An arginine on a helix of the target, 2-amino-4-hydroxy-6-hydroxymethyldihydropteridine diphosphokinase from Anaerolineae, offers a binder both a positive charge and a long aliphatic stem to lean against. The binder here is a 91-residue minibinder. Nothing is measured: all structures are computed, and each change is judged by how a structure prediction model rates the interface.

Target sequence: MENNRAILLLGSNIQREKNIRSALDFFQQNTQILRRSAVWETEAVGSSGPNFLNVALEIATDLEISAIKSELVQPIENRLGRVRTADKNAPRTIDVDLIIFNNRVLDEGLWTKAFMALPIAELLPALPHPRTALPLSEVASQLKSSAFAEPFEFV

Starting binder: GEEEVLRLIDKYMLLHVRNVLIYHRAERLAKEAAARAAAGEGPEENGRRIARLQREMVEAKAKQEAAKKRFDELVQEMNRLREERERREGQ

In silico complex, binder last:
Amino acid sequence: MENNRAILLLGSNIQREKNIRSALDFFQQNTQILRRSAVWETEAVGSSGPNFLNVALEIATDLEISAIKSELVQPIENRLGRVRTADKNAPRTIDVDLIIFNNRVLDEGLWTKAFMALPIAELLPALPHPRTALPLSEVASQLKSSAFAEPFEFV
Amino acid sequence: GEEEVLRLIDKYMLLHVRNVLIYHRAERLAKEAAARAAAGEGPEENGRRIARLQREMVEAKAKQEAAKKRFDELVQEMNRLREERERREGQ
């Protein structure tokens, strides 16, 4: 009975279906996945890159924040992505971000970025904005109106 | 080749992650056993359980560290192979 609940955001814009599937398989084999969002197609922020696929996972784990990052996130990113020591400019094939840990928001982009808010709102729709008290579902709806973000058919 | 290195990377990634999870589960169970012993609930039995879990933690830590080292070496080898291929193909 794992003590902690974490919400992770997966993202990829290079071989994106393959890489998202590989990351999901990794978490399925190595964590207790409680829920998964739909997969969303979202536009790249601040760049000319191809559109992303994003998906949020809620997992149960005995790991604390630092161990989630060093022992789950780093290995799968290194496996599917660039090697930090060999090529500092290699494109990233997968991003895995820890956004929420035990209902504490660790990345405030949750409240301002559609690619983060929309999938996570499917898991925690009632989570209140710290300043306005608006639920995350409403924040996500507002962000969707000003950005390209659409559900993606992912099998 | 690159396919064989990728297969080994997957092997050691899974071994590393599995032993990390074994370590942290054992740590949680040891803390639970210690709390029961402190509350007077079977202190001798819980003491033996703690000792067994601590040995499991030592073993899992050693395995996770060995697997991580091998994983990191293989990732470096993969990068070398990719750079070599790109040099040939990129002229």

That arginine is the target's Arg79. It is met by Leu6, Ile9, Asp10 and Met13 of the binder's first helix, which continues past the target's Phe26, Asn30 and Glu71 to the loop residues Asp62 and Leu63. The binder's second helix contributes Phe71. The starting design is the baseline, and each step is built on and compared with the best design so far.

The first step changes the binder's histidine 16 to tyrosine and glutamine 76 to histidine. His16 hydrogen-bonds to the target's Glu71, while Gln76 has no stable contact. Predicted affinity falls. Tyr16 rests on the target's Pro75 without the hydrogen bond, and His76 stays out of contact. The binder's Met13 and Phe71 also lose the target's Ile76 and Pro75, respectively. The missing hydrogen bond is a plausible cause, though the two changes are not separated.

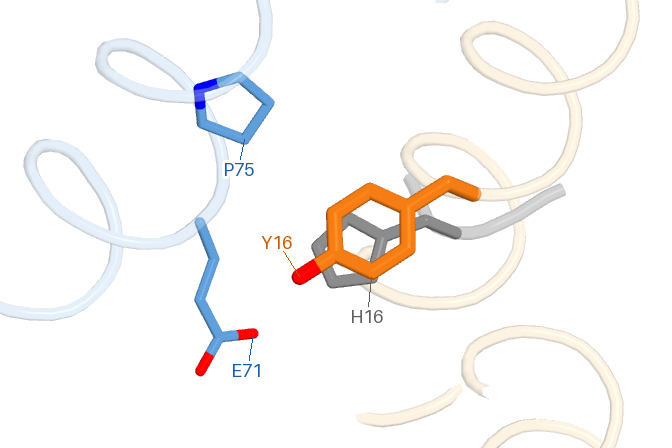
Histidine 16 to tyrosine beside the target's Glu71 and Pro75, with the old side chain gray, the new one orange and target residues blue. Only one of the repeated predictions is pictured each time, with dashes for its possible hydrogen bonds; the text counts only contacts that most of the models share.

Next, the binder's phenylalanine 71, which lies against the target's Pro75 and Asn78, changes to isoleucine. This is computed to be unfavorable. Ile71 makes no lasting contact, and Met13 loses the target's Ile76, although Leu14 picks up the target's Phe26. A shorter, branched side chain probably cannot span the gap from the second helix.

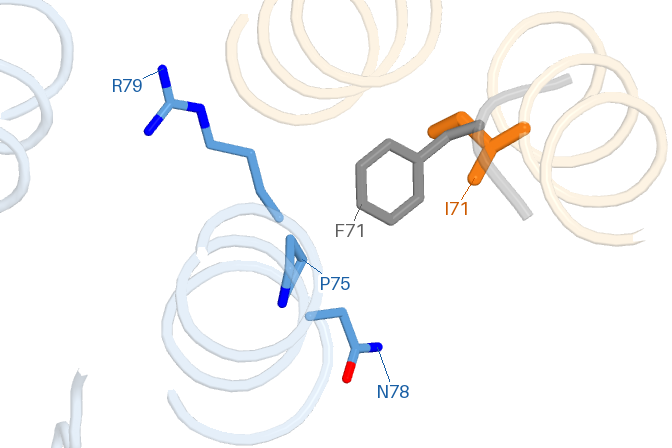
Phenylalanine 71 to isoleucine, with the target's Pro75, Asn78 and Arg79.

The binder's leucine 21 to arginine comes together with arginine 28 to glutamate. Leu21 touches the target's Asn30 and Leu63. Arg28 forms a salt bridge with the target's Asp62, hydrogen-bonds to its Met1 backbone and lies along Asn3. The result is a large predicted loss, with no reliable placement of the binder. Putting a charge against Leu63 and facing Asp62 with another acid could each be responsible.

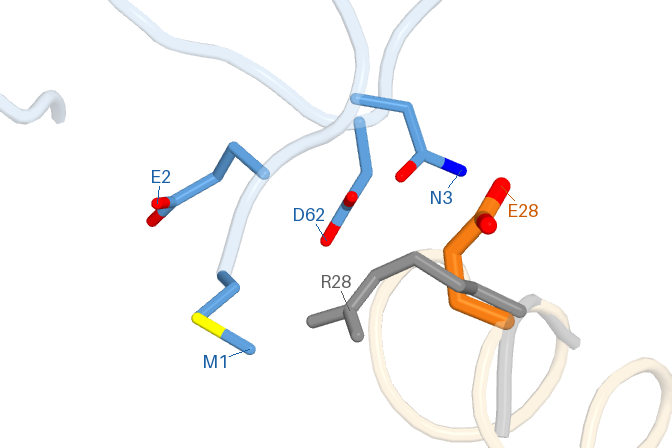
Arginine 28 to glutamate, laid onto the earlier design's pose, with the target's Met1, Glu2, Asn3 and Asp62.

Another step takes the binder's leucine 21 to serine and phenylalanine 71 to valine, altering the residues that cover the target's Asn30 and Leu63, and its Pro75 and Asn78. Computed binding goes down sharply, and the model cannot settle on an arrangement. Both replacements are smaller, so the likely cost is hydrophobic contact lost at separate places, in unknown shares.

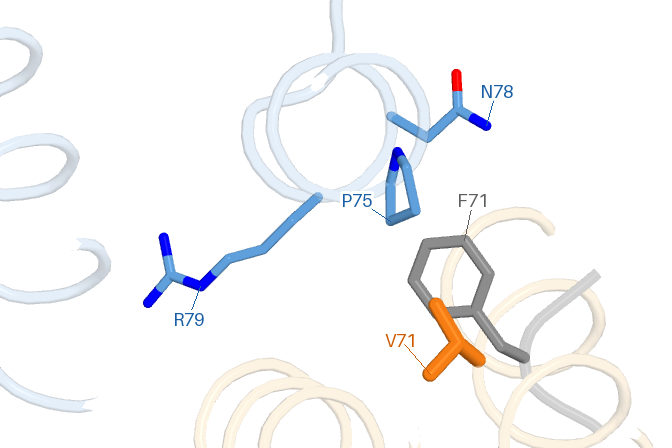
Phenylalanine 71 to valine near the target's Pro75, Asn78 and Arg79.

Arginine 28 to glutamine alters only the binder residue that engages the target's Met1, Asn3 and Asp62. It is predicted to destabilize the complex. Gln28 keeps just the contact with Asn3. Being neutral and shorter, it gives up the salt bridge and backbone hydrogen bond, and apparently nothing compensates.

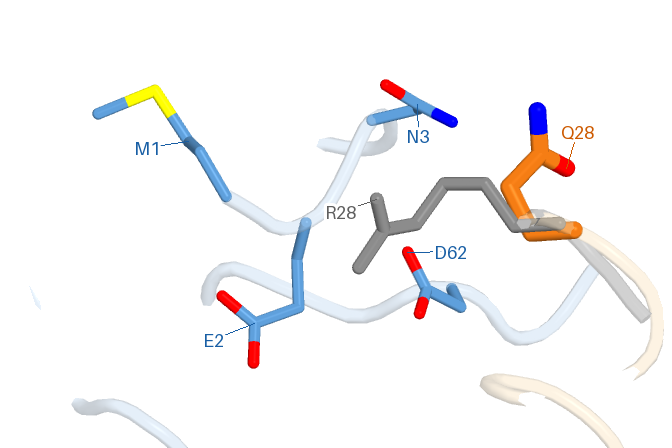
Arginine 28 to glutamine, with the target's Met1, Glu2, Asn3 and Asp62.

Arginine 28 to tryptophan places a large aromatic group at the same spot, by the target's N-terminus and Asp62. Predicted affinity falls steeply, and no dependable pose emerges. The rigid double ring may be hard to accommodate at this polar edge, besides being unable to form the salt bridge.

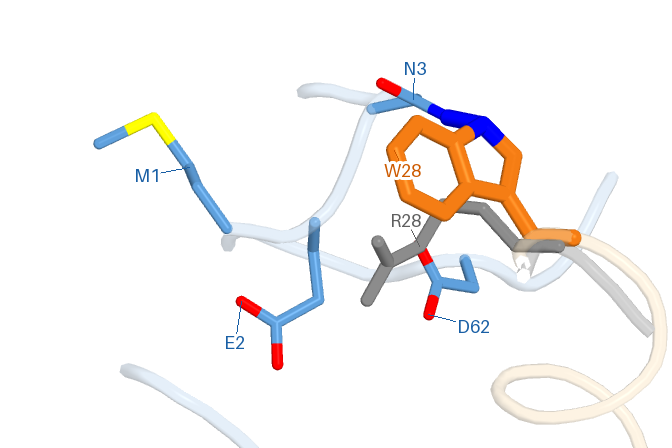
Arginine 28 to tryptophan, with the target's Met1, Glu2, Asn3 and Asp62.

The binder's methionine 13 to tyrosine is paired with leucine 14 to isoleucine. Met13 nestles among the target's Phe26, Pro75, Ile76 and Arg79, whereas Leu14 only grazes Gln29 and Asn30. The pair is computed to be strongly unfavorable, leaving the binder's position uncertain. A stiff ring may not fit where flexible methionine does, but isoleucine, branched close to the helix backbone, could also contribute.

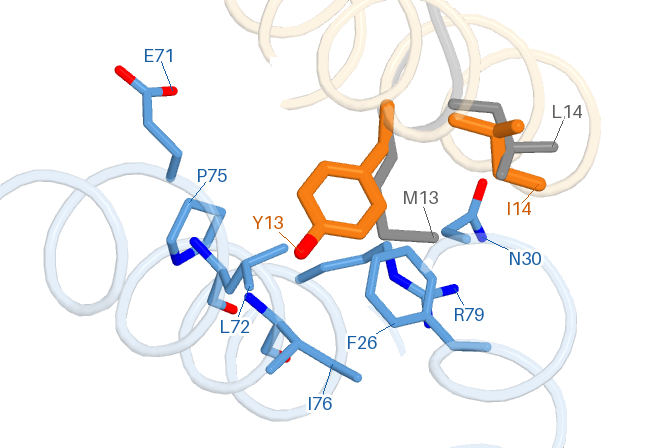
Methionine 13 to tyrosine and leucine 14 to isoleucine, with target residues including Phe26, Asn30, Pro75, Ile76 and Arg79.

Phenylalanine 71 to tyrosine adds a hydroxyl to the binder ring that sits on the target's Pro75 and Asn78. Computed binding is essentially unchanged, and the baseline stands. The pose shifts, with Tyr71 only brushing Asn78, Leu14 gaining the target's Phe26 and Met13 losing its Ile76. Isoleucine at this position brings the same exchange yet a predicted loss, so the contacts do not fully explain why tyrosine is tolerated.

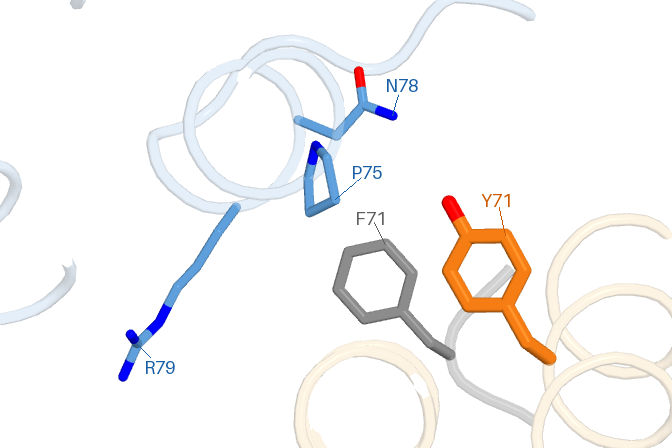
Phenylalanine 71 to tyrosine, with the target's Pro75, Asn78 and Arg79.

The next step changes the binder's aspartate 10 to glutamate and arginine 25 to tyrosine. Asp10 forms a salt bridge with the target's Arg79, and Arg25 is just within reach of its Asp62. This is predicted to destabilize the complex severely, and no trustworthy pose remains. Glutamate keeps the charge but may misplace it, while tyrosine removes a positive charge near Asp62. Either could account for the result.

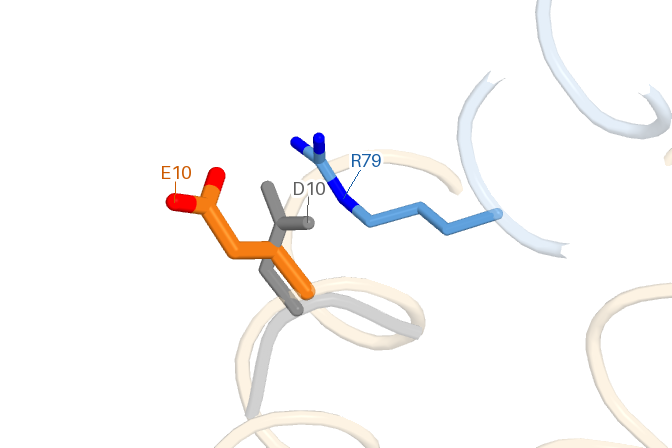
Aspartate 10 to glutamate beside the target's Arg79.

Arginine 28 to tyrosine again replaces the binder's link to the target's Met1, Asn3 and Asp62. Predicted affinity holds about level, so the change is not kept. Tyr28 touches Asn3, and the binder's Arg25 now forms a salt bridge with Asp62. That handover, absent with glutamine, may explain the difference: Asp62 seems to want a positive partner, which need not come from position 28.

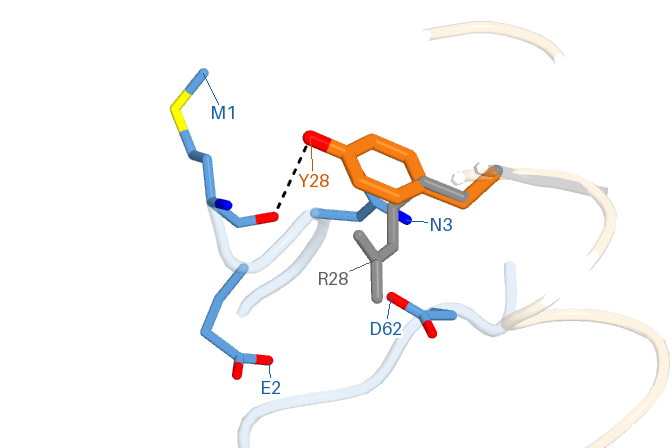
Arginine 28 to tyrosine, with the target's Met1, Glu2, Asn3 and Asp62.

The binder's methionine 13 to tryptophan is combined with asparagine 79 to glutamate. Met13 fills the space bounded by the target's Phe26, Pro75, Ile76 and Arg79, and Asn79 has no regular contact. A large predicted loss follows, without a credible pose. Neither change is isolated, but both variants with an aromatic residue at 13 fare badly, which suggests limited room there.

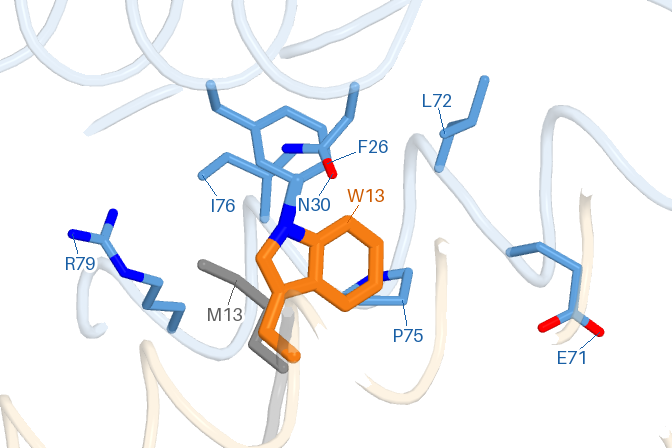
Methionine 13 to tryptophan, with target residues including Phe26, Pro75, Ile76 and Arg79.

Histidine 24 to asparagine alters a binder residue that leans on the target's Leu63. Computed binding drops far below the baseline, and the binder cannot be placed with confidence. The flat ring probably covers the leucine in a way that a small amide cannot, although so modest a contact hardly explains the size of the effect.

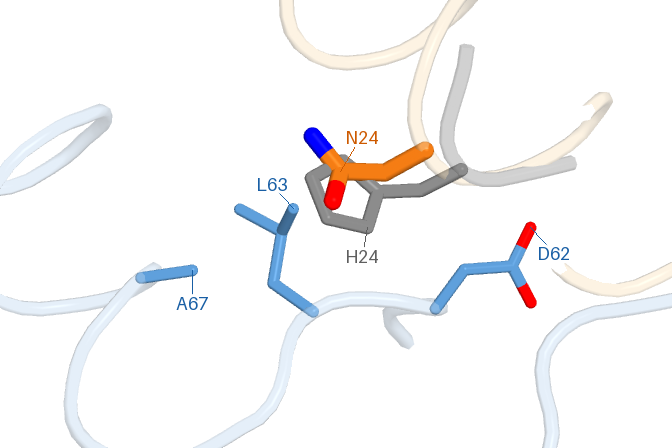
Histidine 24 to asparagine, with the target's Asp62, Leu63 and Ala67.

Leucine 21 to methionine changes the binder residue lying against the target's Asn30 and Leu63. It brings a large predicted gain and becomes the baseline. Met21 keeps Leu63 and trades Asn30 for the target's Leu72. The longer, unbranched side chain appears to reach further into a hydrophobic patch. That would also fit the predicted losses of the pairs containing arginine or serine here.

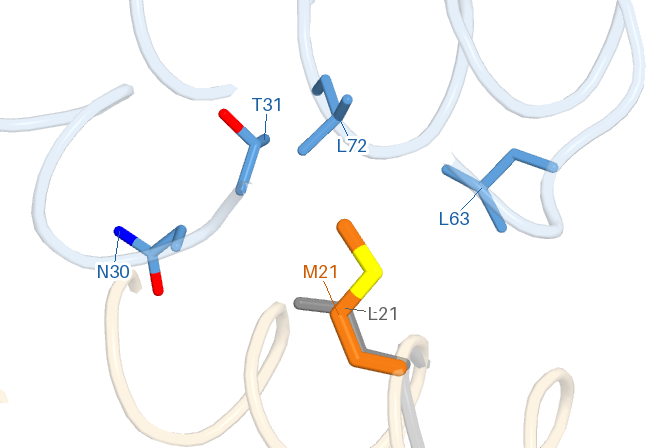
Leucine 21 to methionine among the target's Asn30, Thr31, Leu63 and Leu72.

With Met21 in place, the binder's valine 17, which touches the target's Phe26 and Asn30, changes to alanine. Predicted affinity falls, and valine stays. Ala17 retains Asn30 but not Phe26, while His16 settles against the target's Glu71. In this background, the lost contact with the aromatic ring may be the cost.

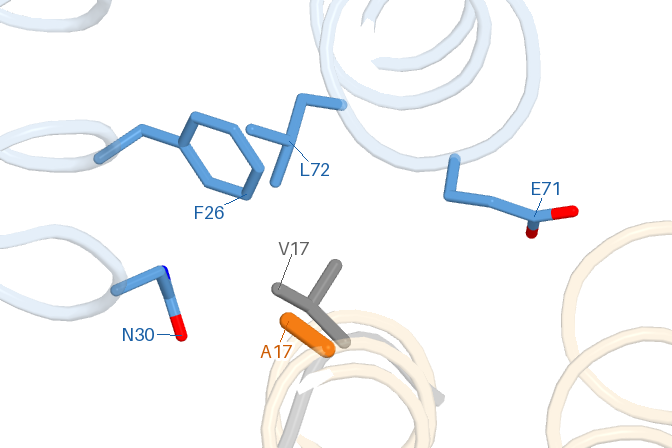
Valine 17 to alanine, with the target's Phe26, Asn30, Glu71 and Leu72.

Leucine 14 to asparagine replaces the binder side chain that skims the target's Gln29 and Asn30. The change is computed to be favorable and joins Met21 in the baseline. Asn14 hydrogen-bonds to both target residues. An amide can donate and accept hydrogen bonds, so it likely suits these polar neighbors better than a loosely placed hydrocarbon.

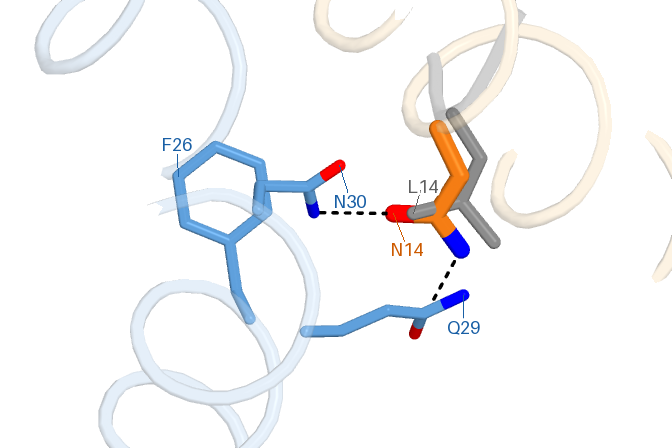
Leucine 14 to asparagine, with the target's Phe26, Gln29 and Asn30.

Valine 17 to alanine returns on the baseline carrying Asn14, where Val17 still contacts the target's Phe26 and Asn30. Computed binding hardly moves, and the change is not adopted. Ala17 now keeps both contacts, and His16 again rests on the target's Glu71. Perhaps Asn14 holds the helix where a methyl group suffices, which would make the cost of alanine depend on its neighbors.

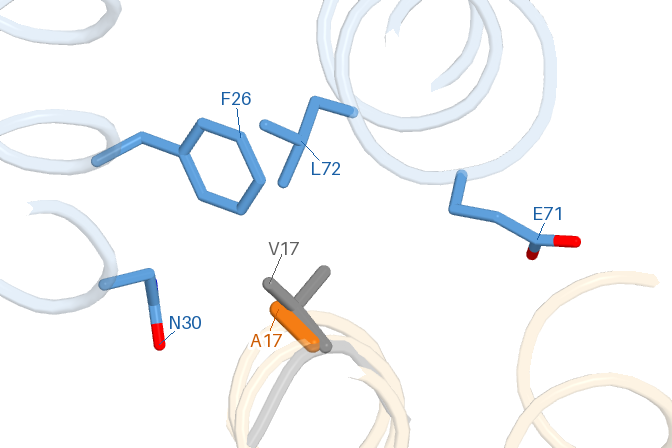
Valine 17 to alanine, shown with the target's Phe26, Asn30, Glu71 and Leu72.

Alanine 51 to glutamate falls on the binder's second helix, at a position with no sustained target contact. There is no clear predicted gain or loss, and the baseline remains. Glu51 also stays clear of the target, which probably explains the indifference. Asn14 loses its hydrogen bond to the target's Gln29 at no evident cost.

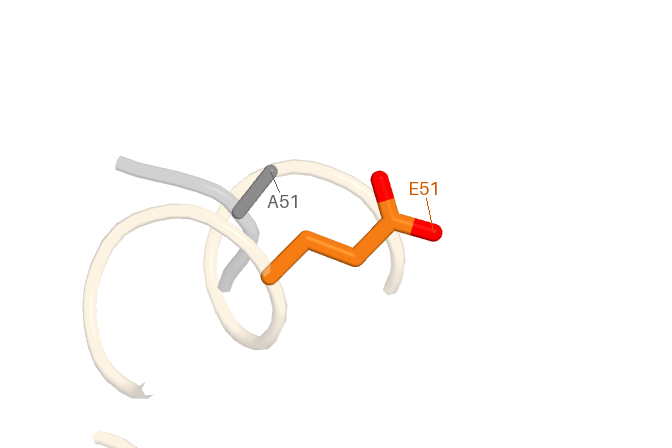
Alanine 51 to glutamate, with no target residue near enough to draw.

The binder's valine 17 to alanine now comes with methionine 78 to arginine. Val17 touches the target's Phe26 and Asn30, while Met78, on the second helix, has no consistent contact. Together they are predicted to stabilize the complex, and both are kept. Ala17 preserves its contacts, and the new Arg78 hydrogen-bonds to the backbone of the target's Asn78 and Arg79, despite the like charge nearby. His16 lies against the target's Glu71, and Leu6 leaves its Arg79. Since alanine alone is neutral on this baseline, the arginine probably supplies the gain, although it is never tried without Ala17.

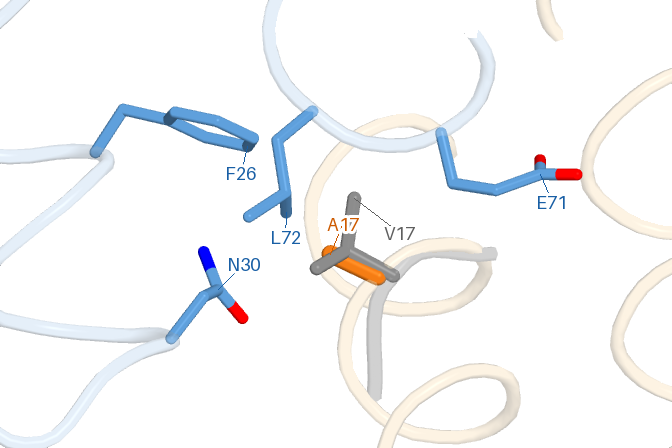
Valine 17 to alanine near the target's Phe26, Asn30, Glu71 and Leu72.

This design, carrying Asn14, Ala17, Met21 and Arg78, is the best overall. Its interface is confidently modelled, and its predicted binding is far above that of the starting design.

Final binder: GEEEVLRLIDKYMNLHARNVMIYHRAERLAKEAAARAAAGEGPEENGRRIARLQREMVEAKAKQEAAKKRFDELVQERNRLREERERREGQ

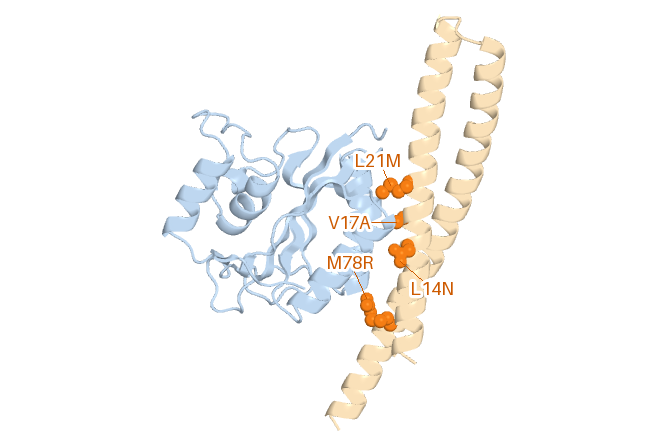
The whole final complex, with the target pale blue, the binder pale orange and the side chains that differ from the start as orange spheres.

The predictions favor a helix that presents flexible hydrophobic side chains, with matched polar groups around them. At binder position 21, methionine reaches the target's Leu63 and Leu72 and gives the largest predicted gain. Methionine at 13 fits among the target's Phe26, Pro75, Ile76 and Arg79, histidine at 24 covers its Leu63, and position 17 takes valine or, with Asn14 present, alanine. Among polar partners, the favored design has asparagine at 14 for the target's Gln29 and Asn30, histidine at 16 for Glu71, aspartate at 10 for Arg79, and arginine at 28 for Asp62, though the binder's Arg25 can apparently stand in. On the second helix, the predictions favor an aromatic ring at 71 and probably an arginine at 78 that reaches the target's backbone.

They disfavor asparagine at binder position 24, glutamine or tryptophan at 28, and isoleucine at 71. Aromatic residues at 13, arginine or serine at 21, glutamate at 10 or 28, tyrosine at 16 or 25, and valine at 71 also look risky, but that evidence comes only from paired changes.